# Side-chain substitutions in a minibinder against deoxyribose-phosphate aldolase

The target is deoxyribose-phosphate aldolase.

Target sequence: MNYAKYIDHTLLKPESTRAQIDKIIEEAKEYHFKSVCVNPTHVAYSAEKLADSDVLVCTVIGFPLGASTSDVKACETKDAIAKGADEIDMVINIGALKDGRYDDVQADIEAVVEASGDKTVKVIIETVLLTDEEKVKACELSKAAGADFVKTSTGFAGGGATPEDVKLMKDTVGDALEVKASGGVRNLADFQAMLDAGATRVGASAGVQIMQGLEADTDY

Starting binder sequence: QEWDVSDLTDDQILRLIRRIAFRLRRAANGADPRAAANGGSSSPRERERDERRLRVLLAEYARQQ

Predicted starting complex, target first:
Amino acid sequence: MNYAKYIDHTLLKPESTRAQIDKIIEEAKEYHFKSVCVNPTHVAYSAEKLADSDVLVCTVIGFPLGASTSDVKACETKDAIAKGADEIDMVINIGALKDGRYDDVQADIEAVVEASGDKTVKVIIETVLLTDEEKVKACELSKAAGADFVKTSTGFAGGGATPEDVKLMKDTVGDALEVKASGGVRNLADFQAMLDAGATRVGASAGVQIMQGLEADTDY
Amino acid sequence: QEWDVSDLTDDQILRLIRRIAFRLRRAANGADPRAAANGGSSSPRERERDERRLRVLLAEYARQQ
């Protein structure tokens, strides 16, 4: 199994420079990660630099608050894809979910799915802000809307992925969707725990450290 | 475990069918170097997921007719 292809190598700090984007691009090519995950302003540059590589460009939509209108999320999605994004990580409308406005939550996801054309859509549910019942409901609405993954965290709300949340999300979506774990995955042990719980994608800024742990294990 | 799509309208089902079918055809064509290297930007697991989803959508579309 090629664990490098489970990793979306991530740099989403708002102050990120092109030099820092270059570094994650070179690391992603060296380690053959699945993607780089970058803010929308870096999509076109990343796509250019990765044009001859199998490393994808992943970006974020309505990020990190999920509070943009659906029309704005759809517009962001179309723009990112036109500029070379291969995968889209959107944030769910968290307030609408807590209000029990489920048709609004589902329609918001559908707007992004429709805007994505054939590109992969992952729905960040922001697990740290939700009860278990709300996590289940968010996953069900994402499934009904035709998303491809449910994803745990933005990394900006004070909590990250846990194996318990990954398992709950995977149990909810079954074989219909996959689960991306993100936030706080710092080393091989964290990475393995997310995979054991059912994640098939991991968003991490520590991708190189994760891979170095795997290489050390396999050398013996 | 099975994807329950019984609440979707005919139009929603058709849009999802077209989206998934296009993704699968693009993977098979290999026209983009990144698509070719990744089997159309998707892994074997992701393609198997999409094939399962397509079967579920087609069955529900037929049932609603």
């Amino acid at each position: 199994m090629n664990y490098a292809k489970y990793i979306d190598h991530t740099l989403l700090k708002p102050e990120s420079t092109r030099a820092q984007i270059d570094k994650i691009i070179e690391e992603a090519k060296e380690y053959h990660f699945k993607s780089v995950c970058v803010n929308p302003t870096h999509v076109a540059y990343s796509a250019e630099k990765l044009a001859d590589s199998d490393v994808l460009v992943c970006t974020v939509i309505g990020f990190p608050l999920g509070a943009s209108t659906s029309d704005v999320k759809a517009c962001e999605t179309k723009d990112a894809i036109a500029k070379g994004a291969d995968e889209i990580d959107m944030v769910i409308n968290i307030g609408a979910l807590k209000d029990g406005r489920y048709d609004d939550v589902q329609a918001d996801i559908e707007a992004v799915v429709e805007a994505s054309g054939d590109k992969t859509v992952k729905v960040i549910i922001e697990t740290v802000l939700l009860t278990d019942e709300e996590k289940v409901k968010a996953c069900e609405l994402s499934k009904a809307a035709g998303a491809d993954f449910v994803k745990t965290s933005t990394g900006f709300a004070g909590g990250g992925a846990t194996p318990e949340d990954v398992k709950l999300m995977k149990d909810t979506v079954g074989d219909a969707l996959e689960v991306k774990a993100s936030g706080g995955v710092r080393n091989l042990a964290d990475f393995q725990a997310m995979l054991d719980a059912g994640a098939t994608r991991v968003g991490a800024s520590a991708g190189v450290q994760i891979m170095q742990g795997l290489e050390a294990d396999t050398d013996y | 475990q099975e994807w329950d799509v019984s609440d979707l309208t005919d139009d929603q089902i058709l849009r999802l069918i077209r989206r998934i079918a296009f993704r699968l055809r693009r993977a098979a064509n290999g026209a983009d170097p990144r698509a070719a290297a990744n089997g159309g930007s998707s892994s074997p697991r992701e393609r198997e997921r999409d094939e399962r989803r397509l079967r579920v959508l087609l069955a529900e579309y037929a049932r609603q007719q």

All structures here are modeled, and every binding outcome is a computed prediction rather than a measurement.

## Step 1. Arg45Tyr and Arg53Ile

Both positions lie in the binder's third helix. Arg45 hydrogen-bonds to target Tyr6 and rests against Glu178 and Thr200. Arg53 forms a salt bridge with target Asp148 and hydrogen-bonds to the backbone of Gly146 and Ala147.

Bearing these substitutions, the binder is predicted to bind far less strongly than the starting design, which remains the current lead. No reliable pose emerges. Isoleucine offers no substitute for those polar bonds, which may contribute.

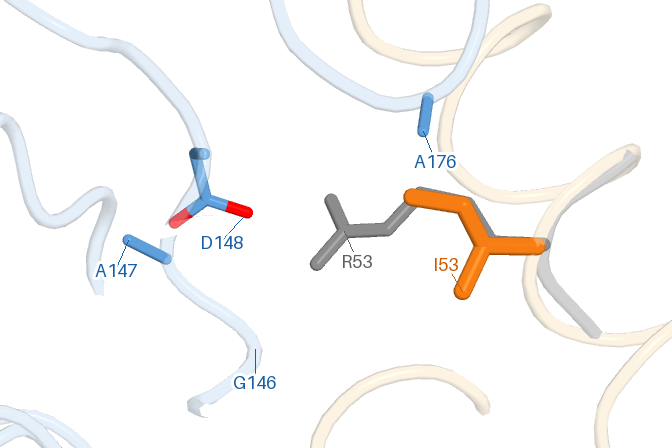
Arg53Ile, laid onto the earlier pose, near target Gly146, Ala147 and Asp148, with the old side chain gray, the new one orange and target residues blue. Dashes in these pictures mark polar contacts in a single prediction; some don't hold up in repeat predictions, and the text doesn't count them.

## Step 2. Gln1Ala, Ala37Ile, Glu46Gln and Arg49Pro

Binder Gln1 grazes target Gly174 and Asp175, and Ala37 grazes Asp54. In the third helix, Glu46 pairs with target Arg201 but sits near the like charges of Glu87 and Glu178, while Arg49 bridges to Asp148 and Glu178.

The variant is predicted to be far looser than the current lead. Its placement is uncertain. Proline is a plausible culprit, since it removes a charge and interrupts helical hydrogen bonding.

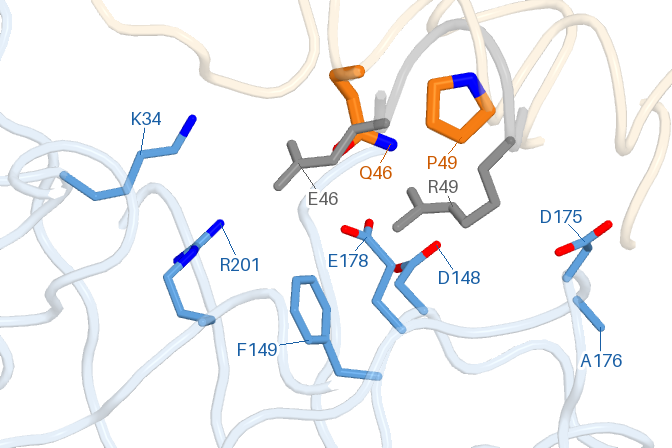
Glu46Gln and Arg49Pro near target Asp148, Glu178 and Arg201.

## Step 3. Arg15Thr, Leu16Phe, Pro33Ala and Ala37Ser

In the binder's first helix, Arg15 pairs with target Glu114 and Leu16 lies against Gly146. In the second, Pro33 has no lasting contact and Ala37 only brushes target Asp54.

The computed effect on binding is strongly unfavorable. The model cannot settle on a pose. A lost salt bridge or crowding by phenylalanine could each be responsible.

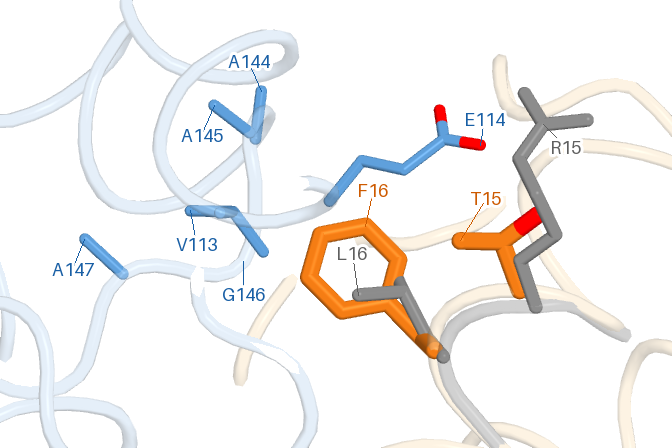
Arg15Thr and Leu16Phe, laid onto the earlier pose, near target Glu114 and Gly146.

## Step 4. Glu46Asp and Arg53Ser

Binder Glu46, the partner of target Arg201, is shortened, and Arg53 gives up the side chain that engages target Gly146, Ala147 and Asp148.

For this variant, predicted affinity declines sharply. No dependable pose results. Serine is probably too short to reach arginine's partners, though the aspartate may also matter.

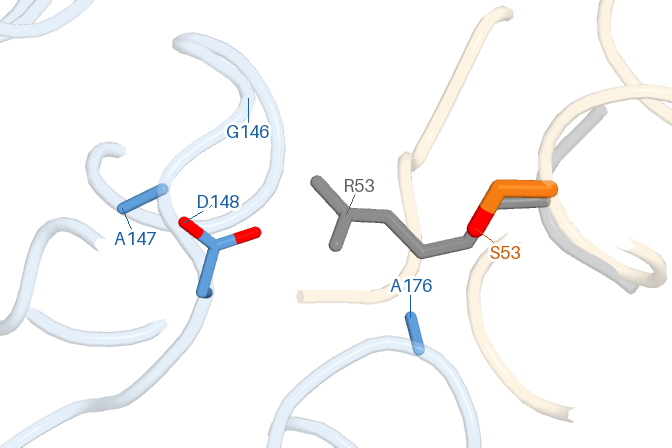
Arg53Ser, laid onto the earlier pose, near target Gly146, Ala147 and Asp148.

## Step 5. Arg19Ser and Glu46Arg

From the binder's first helix, Arg19 leans on target Val113, bridges to Asp148 and hydrogen-bonds to the backbone of Gly117, Lys119 and Gly146. Glu46, paired with target Arg201, has its charge reversed.

Predicted binding goes down steeply. The complex has no trustworthy pose. Arginine can donate hydrogen bonds to several backbone carbonyls at once, a network that serine is unlikely to reproduce, but the charge reversal may share the blame.

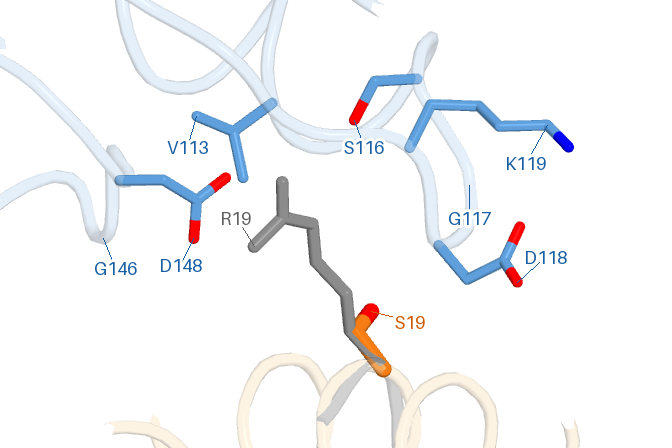
Arg19Ser, laid onto the earlier pose, near target Val113, Gly117, Lys119, Gly146 and Asp148.

## Step 6. Arg45Glu and Arg49Phe

Both binder arginines contact target Glu178. Arg45 also bonds to target Tyr6, and Arg49 to Asp148.

With these substitutions, the binder is expected to bind much less strongly. It cannot be placed with confidence. Removing two positive charges and adding a negative one probably suits this acidic patch poorly.

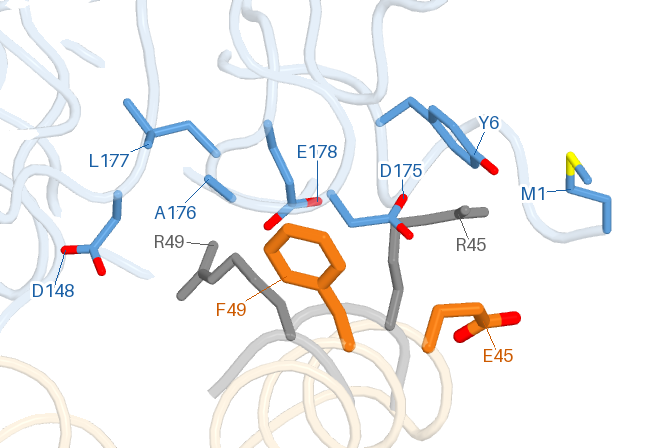
Arg45Glu and Arg49Phe near target Tyr6, Asp148 and Glu178.

## Step 7. Phe22Ser and Gln64Arg

Phe22, in the binder's first helix, rests against target Asp118. Gln64, near the binder's C-terminus, has no regular partner.

The variant is predicted to be tighter and becomes the current lead. Ser22 still touches target Asp118 and now hydrogen-bonds to it, while Arg64 stays unengaged. A hydroxyl plausibly suits this acidic loop residue better than an aromatic ring, although neither substitution is tested alone.

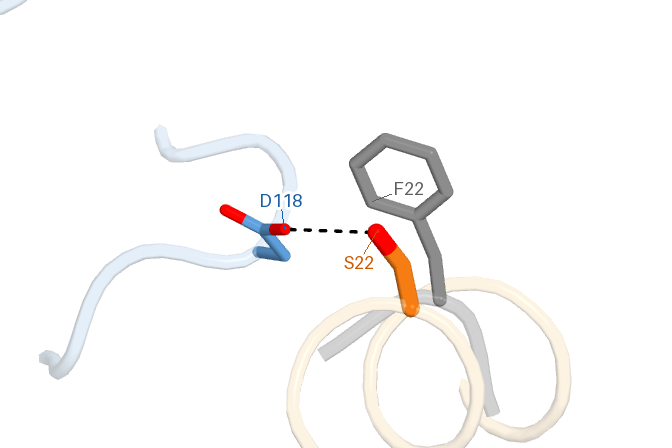
Phe22Ser beside target Asp118.

## Step 8. Arg25Ala

Arg25, also in the binder's first helix, makes no persistent contact with the target.

The computed effect is favorable, and Ala25 joins the current lead. Alanine makes no contact either, so the interface does not explain the gain. It may help indirectly, by easing repulsion within an arginine-rich helix.

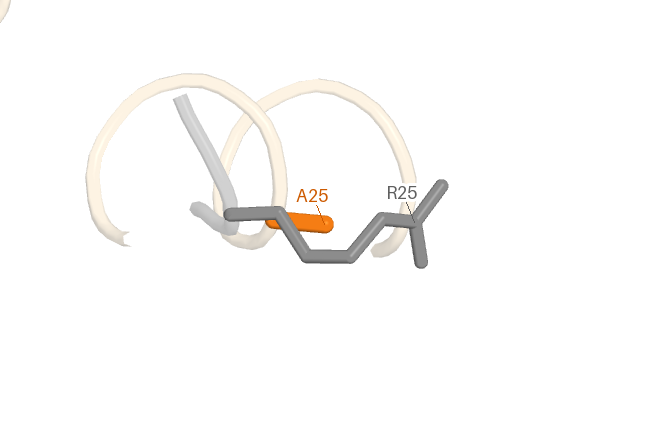
Arg25Ala, with no target residue close enough to draw.

## Step 9. Arg26Glu, Arg34Thr, Arg49Pro and Arg53Lys

All four binder arginines form salt bridges with the target: Arg26 with Asp118 (though it also lies near Lys119), Arg34 with Asp86, Arg49 with Asp148 and Glu178, and Arg53 with Asp148.

For this variant, modeled affinity falls far below that of the current lead. No credible pose is found. Only one of the four positive charges survives and a proline enters a helix, so the result says little about lysine itself.

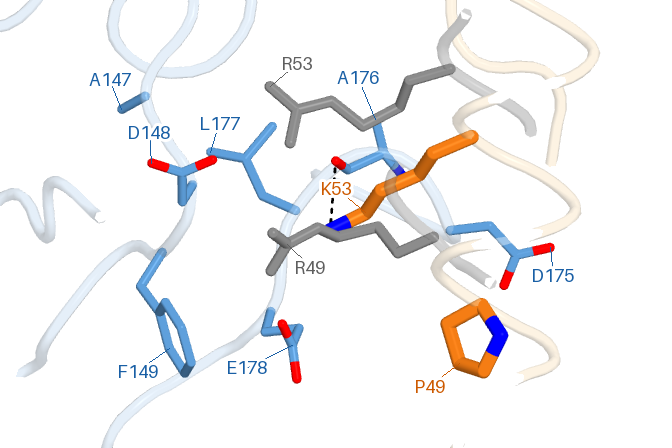
Arg49Pro and Arg53Lys near target Asp148, Ala176 and Glu178.

## Step 10. Arg53Ser

This time binder Arg53, which holds target Asp148 and the Gly146–Ala147 backbone, is changed alone.

Predicted binding drops steeply. The pose shifts: Ser53 hydrogen-bonds to target Lys119, and binder Arg23 loses its bond to that residue's backbone. This substitution could by itself account for the loss in step 4, probably because so small a side chain cannot hold the third helix in place.

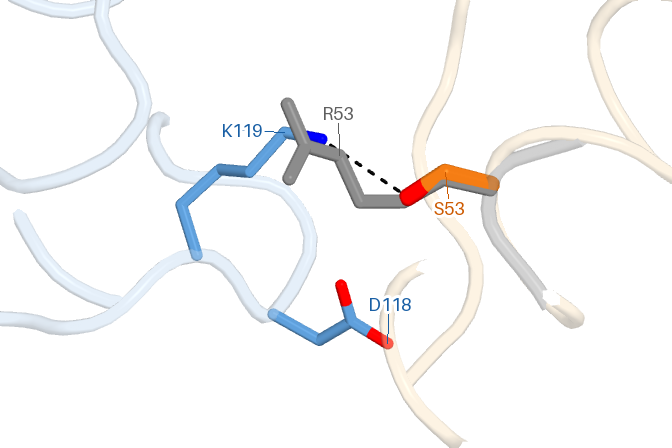
Arg53Ser near target Asp118 and Lys119, with the old binder laid onto the new pose.

## Step 11. Glu2Pro and Arg45Glu

Glu2, in the binder's opening loop, has no regular partner. Arg45 contacts target Tyr6, Glu178 and Thr200.

So altered, the binder is predicted to bind less strongly. Neither new residue engages the target. Binder Arg34 gains a contact with target Ala51, but Arg23 loses contacts with Asp118 and Lys119, and Arg49 its bridge to Asp148. Repulsion between binder Glu45 and target Glu178 may unsettle the wider interface.

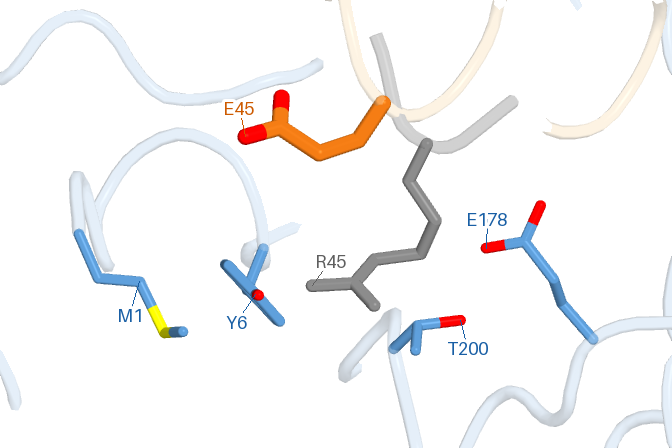
Arg45Glu near target Tyr6, Glu178 and Thr200.

## Step 12. Trp3Phe, Ser42Gly, Asp50His and Arg53His

Among the binder's loop residues, Trp3 lies against target Lys143 and Ala176, and Ser42 skims Lys34. In the third helix, Asp50 sits near the like charge of target Asp148, while Arg53 binds Asp148 and the neighboring backbone.

The variant is predicted to be tighter and takes over as the current lead. Phe3 now rests on target Asp175 and Ala176, and His53 hydrogen-bonds to both the side chain and backbone of Asp175. Gly42 and His50 make no lasting contact.

Elsewhere, binder Asp4 gains a backbone hydrogen bond to target Lys143, and Asp7 a salt bridge with it. Binder Gln12 trades its bond to target Glu110 for one to the Ala144 backbone, and Arg45 releases Tyr6 and Glu178.

Arginine is therefore replaceable at position 53, perhaps because histidine finds another anchor. Removing the repulsion at position 50 may also help, but no single substitution can take the credit.

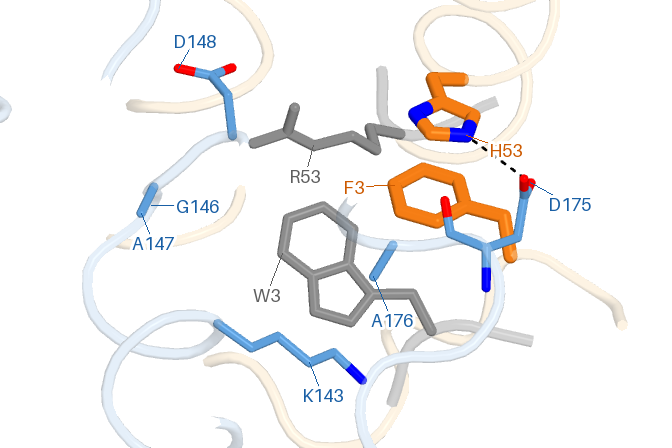
Trp3Phe and Arg53His near target Lys143, Asp148, Asp175 and Ala176.

## Step 13. Arg23Phe, Pro33Leu, Asn38Gln and Arg52Met

Binder Arg23 bridges to target Asp148 and bonds to the Asp118–Lys119 backbone. Pro33 grazes target Asp54, Asn38 hydrogen-bonds to Asp86, and Arg52 pairs with Asp175.

The computed effect is strongly unfavorable. No pose is convincing. Two nonpolar side chains replace arginines facing carboxylates, which probably leaves those charges poorly compensated.

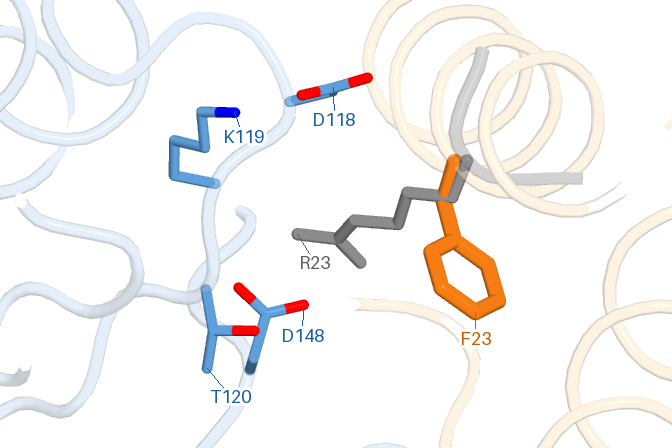
Arg23Phe, laid onto the earlier pose, near target Asp118, Lys119 and Asp148.

## Step 14. Ser41Val

Ser41, in the loop before the binder's third helix, has no steady partner in the current lead.

For the Ser41Val variant, predicted affinity declines. Valine makes no contact either, so the contacts give no explanation. Its branched side chain may restrict the loop's shape.

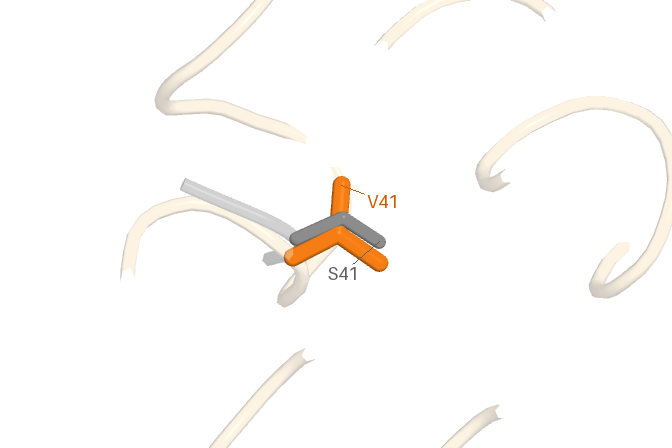
Ser41Val, with no target residue close enough to draw.

## Step 15. Arg49Leu and Arg52Lys

Binder Arg49 now bridges to target Asp175 and Glu178 and bonds to the Asp175 backbone. Arg52, one turn along, also pairs with Asp175.

Predicted binding goes down. Lys52 preserves its salt bridge, but Leu49 retains only a packing contact with target Glu178. Binder His53 gains a contact with target Ala176 and loses its bond to the Asp175 side chain. The missing polar bonds at position 49 are the likelier cause.

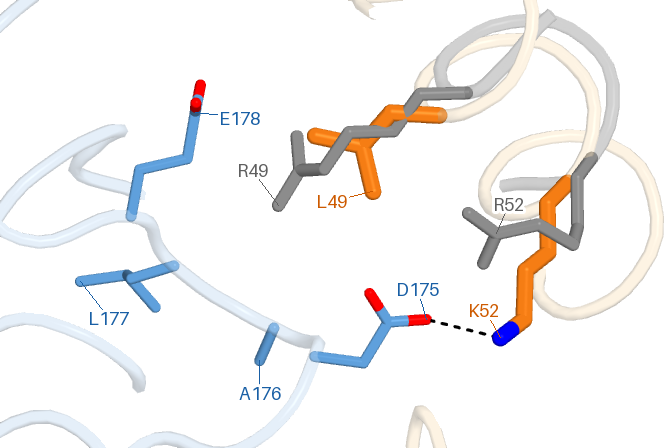
Arg49Leu and Arg52Lys near target Asp175 and Glu178.

## Step 16. Asp4Glu, Arg34Tyr, Gly40Ser and Glu46Leu

Binder Asp4 bonds through its backbone to target Lys143, and Gly40 brushes Thr120. From the second helix, Arg34 bridges to target Asp86 and bonds to the backbone of Leu50 and Val55. Glu46 now pairs with target Lys34.

Carrying these substitutions, the binder is expected to bind far less strongly. Its position is unresolved. Neither tyrosine nor leucine can maintain a salt bridge, which may explain the loss.

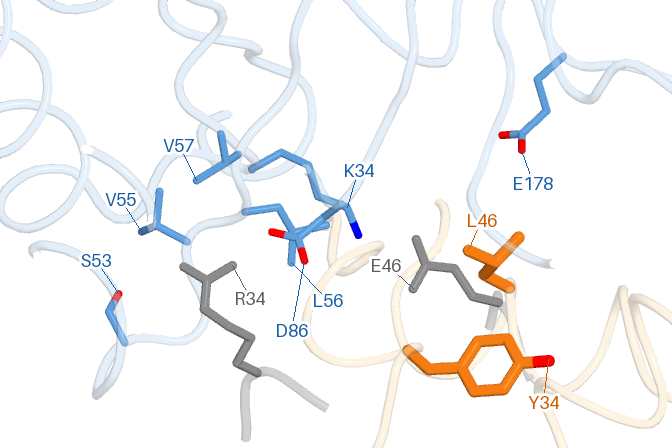
Arg34Tyr and Glu46Leu, laid onto the earlier pose, near target Lys34, Val55 and Asp86.

## Step 17. Arg52Glu

Binder Arg52, the salt-bridge partner of target Asp175, has its charge reversed.

The variant is predicted to be looser than the current lead. Glu52 makes no lasting contact, and a new one between binder Asn38 and target Leu56 evidently does not compensate. Since lysine keeps the bridge in step 15, positive charge seems to be what this contact needs.

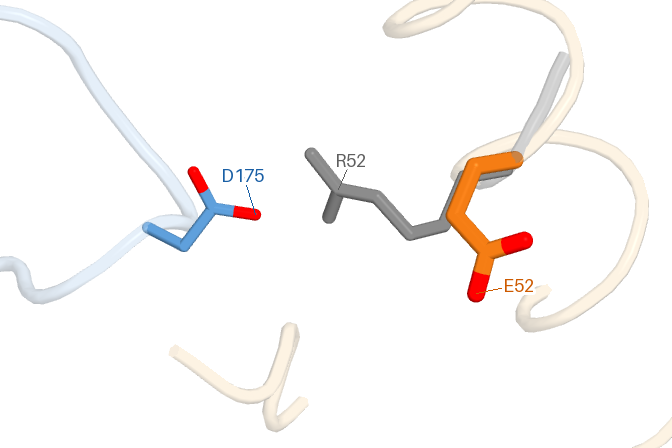
Arg52Glu near target Asp175.

## Step 18. Leu8Val

Leu8, just before the binder's first helix, rests against target Lys143.

The computed effect is unfavorable. Val8 loses that contact. Binder His53 picks up target Ala176, but Asp7 loses its bridge to Lys143, Gln12 its packing against Ala144, and Arg15 its bridge to Glu110. Leucine's extra reach probably seats this whole segment.

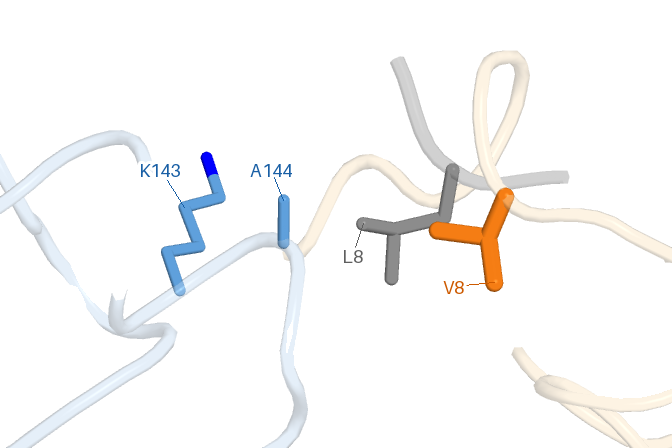
Leu8Val near target Lys143 and Ala144.

## The final design and what the target favors

The best design is the lead from step 12, carrying Trp3Phe, Phe22Ser, Arg25Ala, Ser42Gly, Asp50His, Arg53His and Gln64Arg. It is predicted to bind far better than the starting design, with a confidently modeled interface.

Final binder sequence: QEFDVSDLTDDQILRLIRRIASRLARAANGADPRAAANGGSGSPRERERHERHLRVLLAEYARRQ

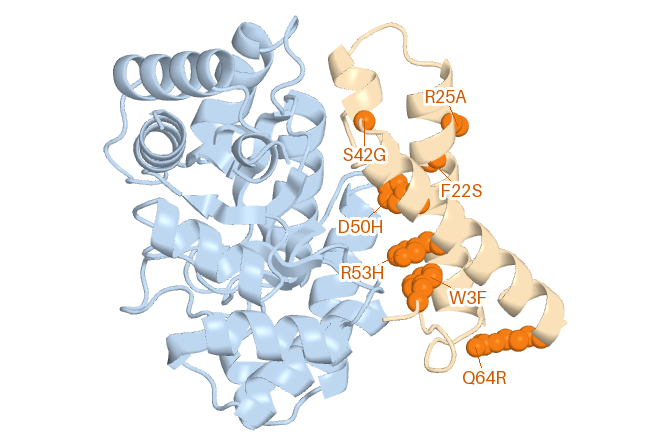
The final complex, with the target pale blue, the binder pale orange and side chains that differ from the start as orange spheres.

The predictions favor a binder that meets the target's carboxylates and exposed backbone with positive charges and hydrogen-bond donors. Binder Arg19 and Arg23 engage target Asp148 and the Gly117–Lys119 loop, with Ser22 and Arg26 on Asp118. Binder Arg34 and Asn38 hold target Asp86, while Arg49, Arg52 and His53 surround Asp175, and Arg49 also reaches Glu178. Most of these assignments rest on modeled contacts and grouped substitutions; only positions 52 and 53 among them are changed alone.

Acidic binder residues fit where they meet target lysines, as Asp7 does with Lys143 and Glu46 with Lys34. Nonpolar packing is local, with binder Phe3 on target Asp175 and Ala176, and a full-length leucine at position 8 against Lys143.

The predictions disfavor glutamate at binder positions 45 and 52, serine at 53, valine at 8 and 41 and, less certainly, proline in the third helix or nonpolar replacements for salt-bridging arginines.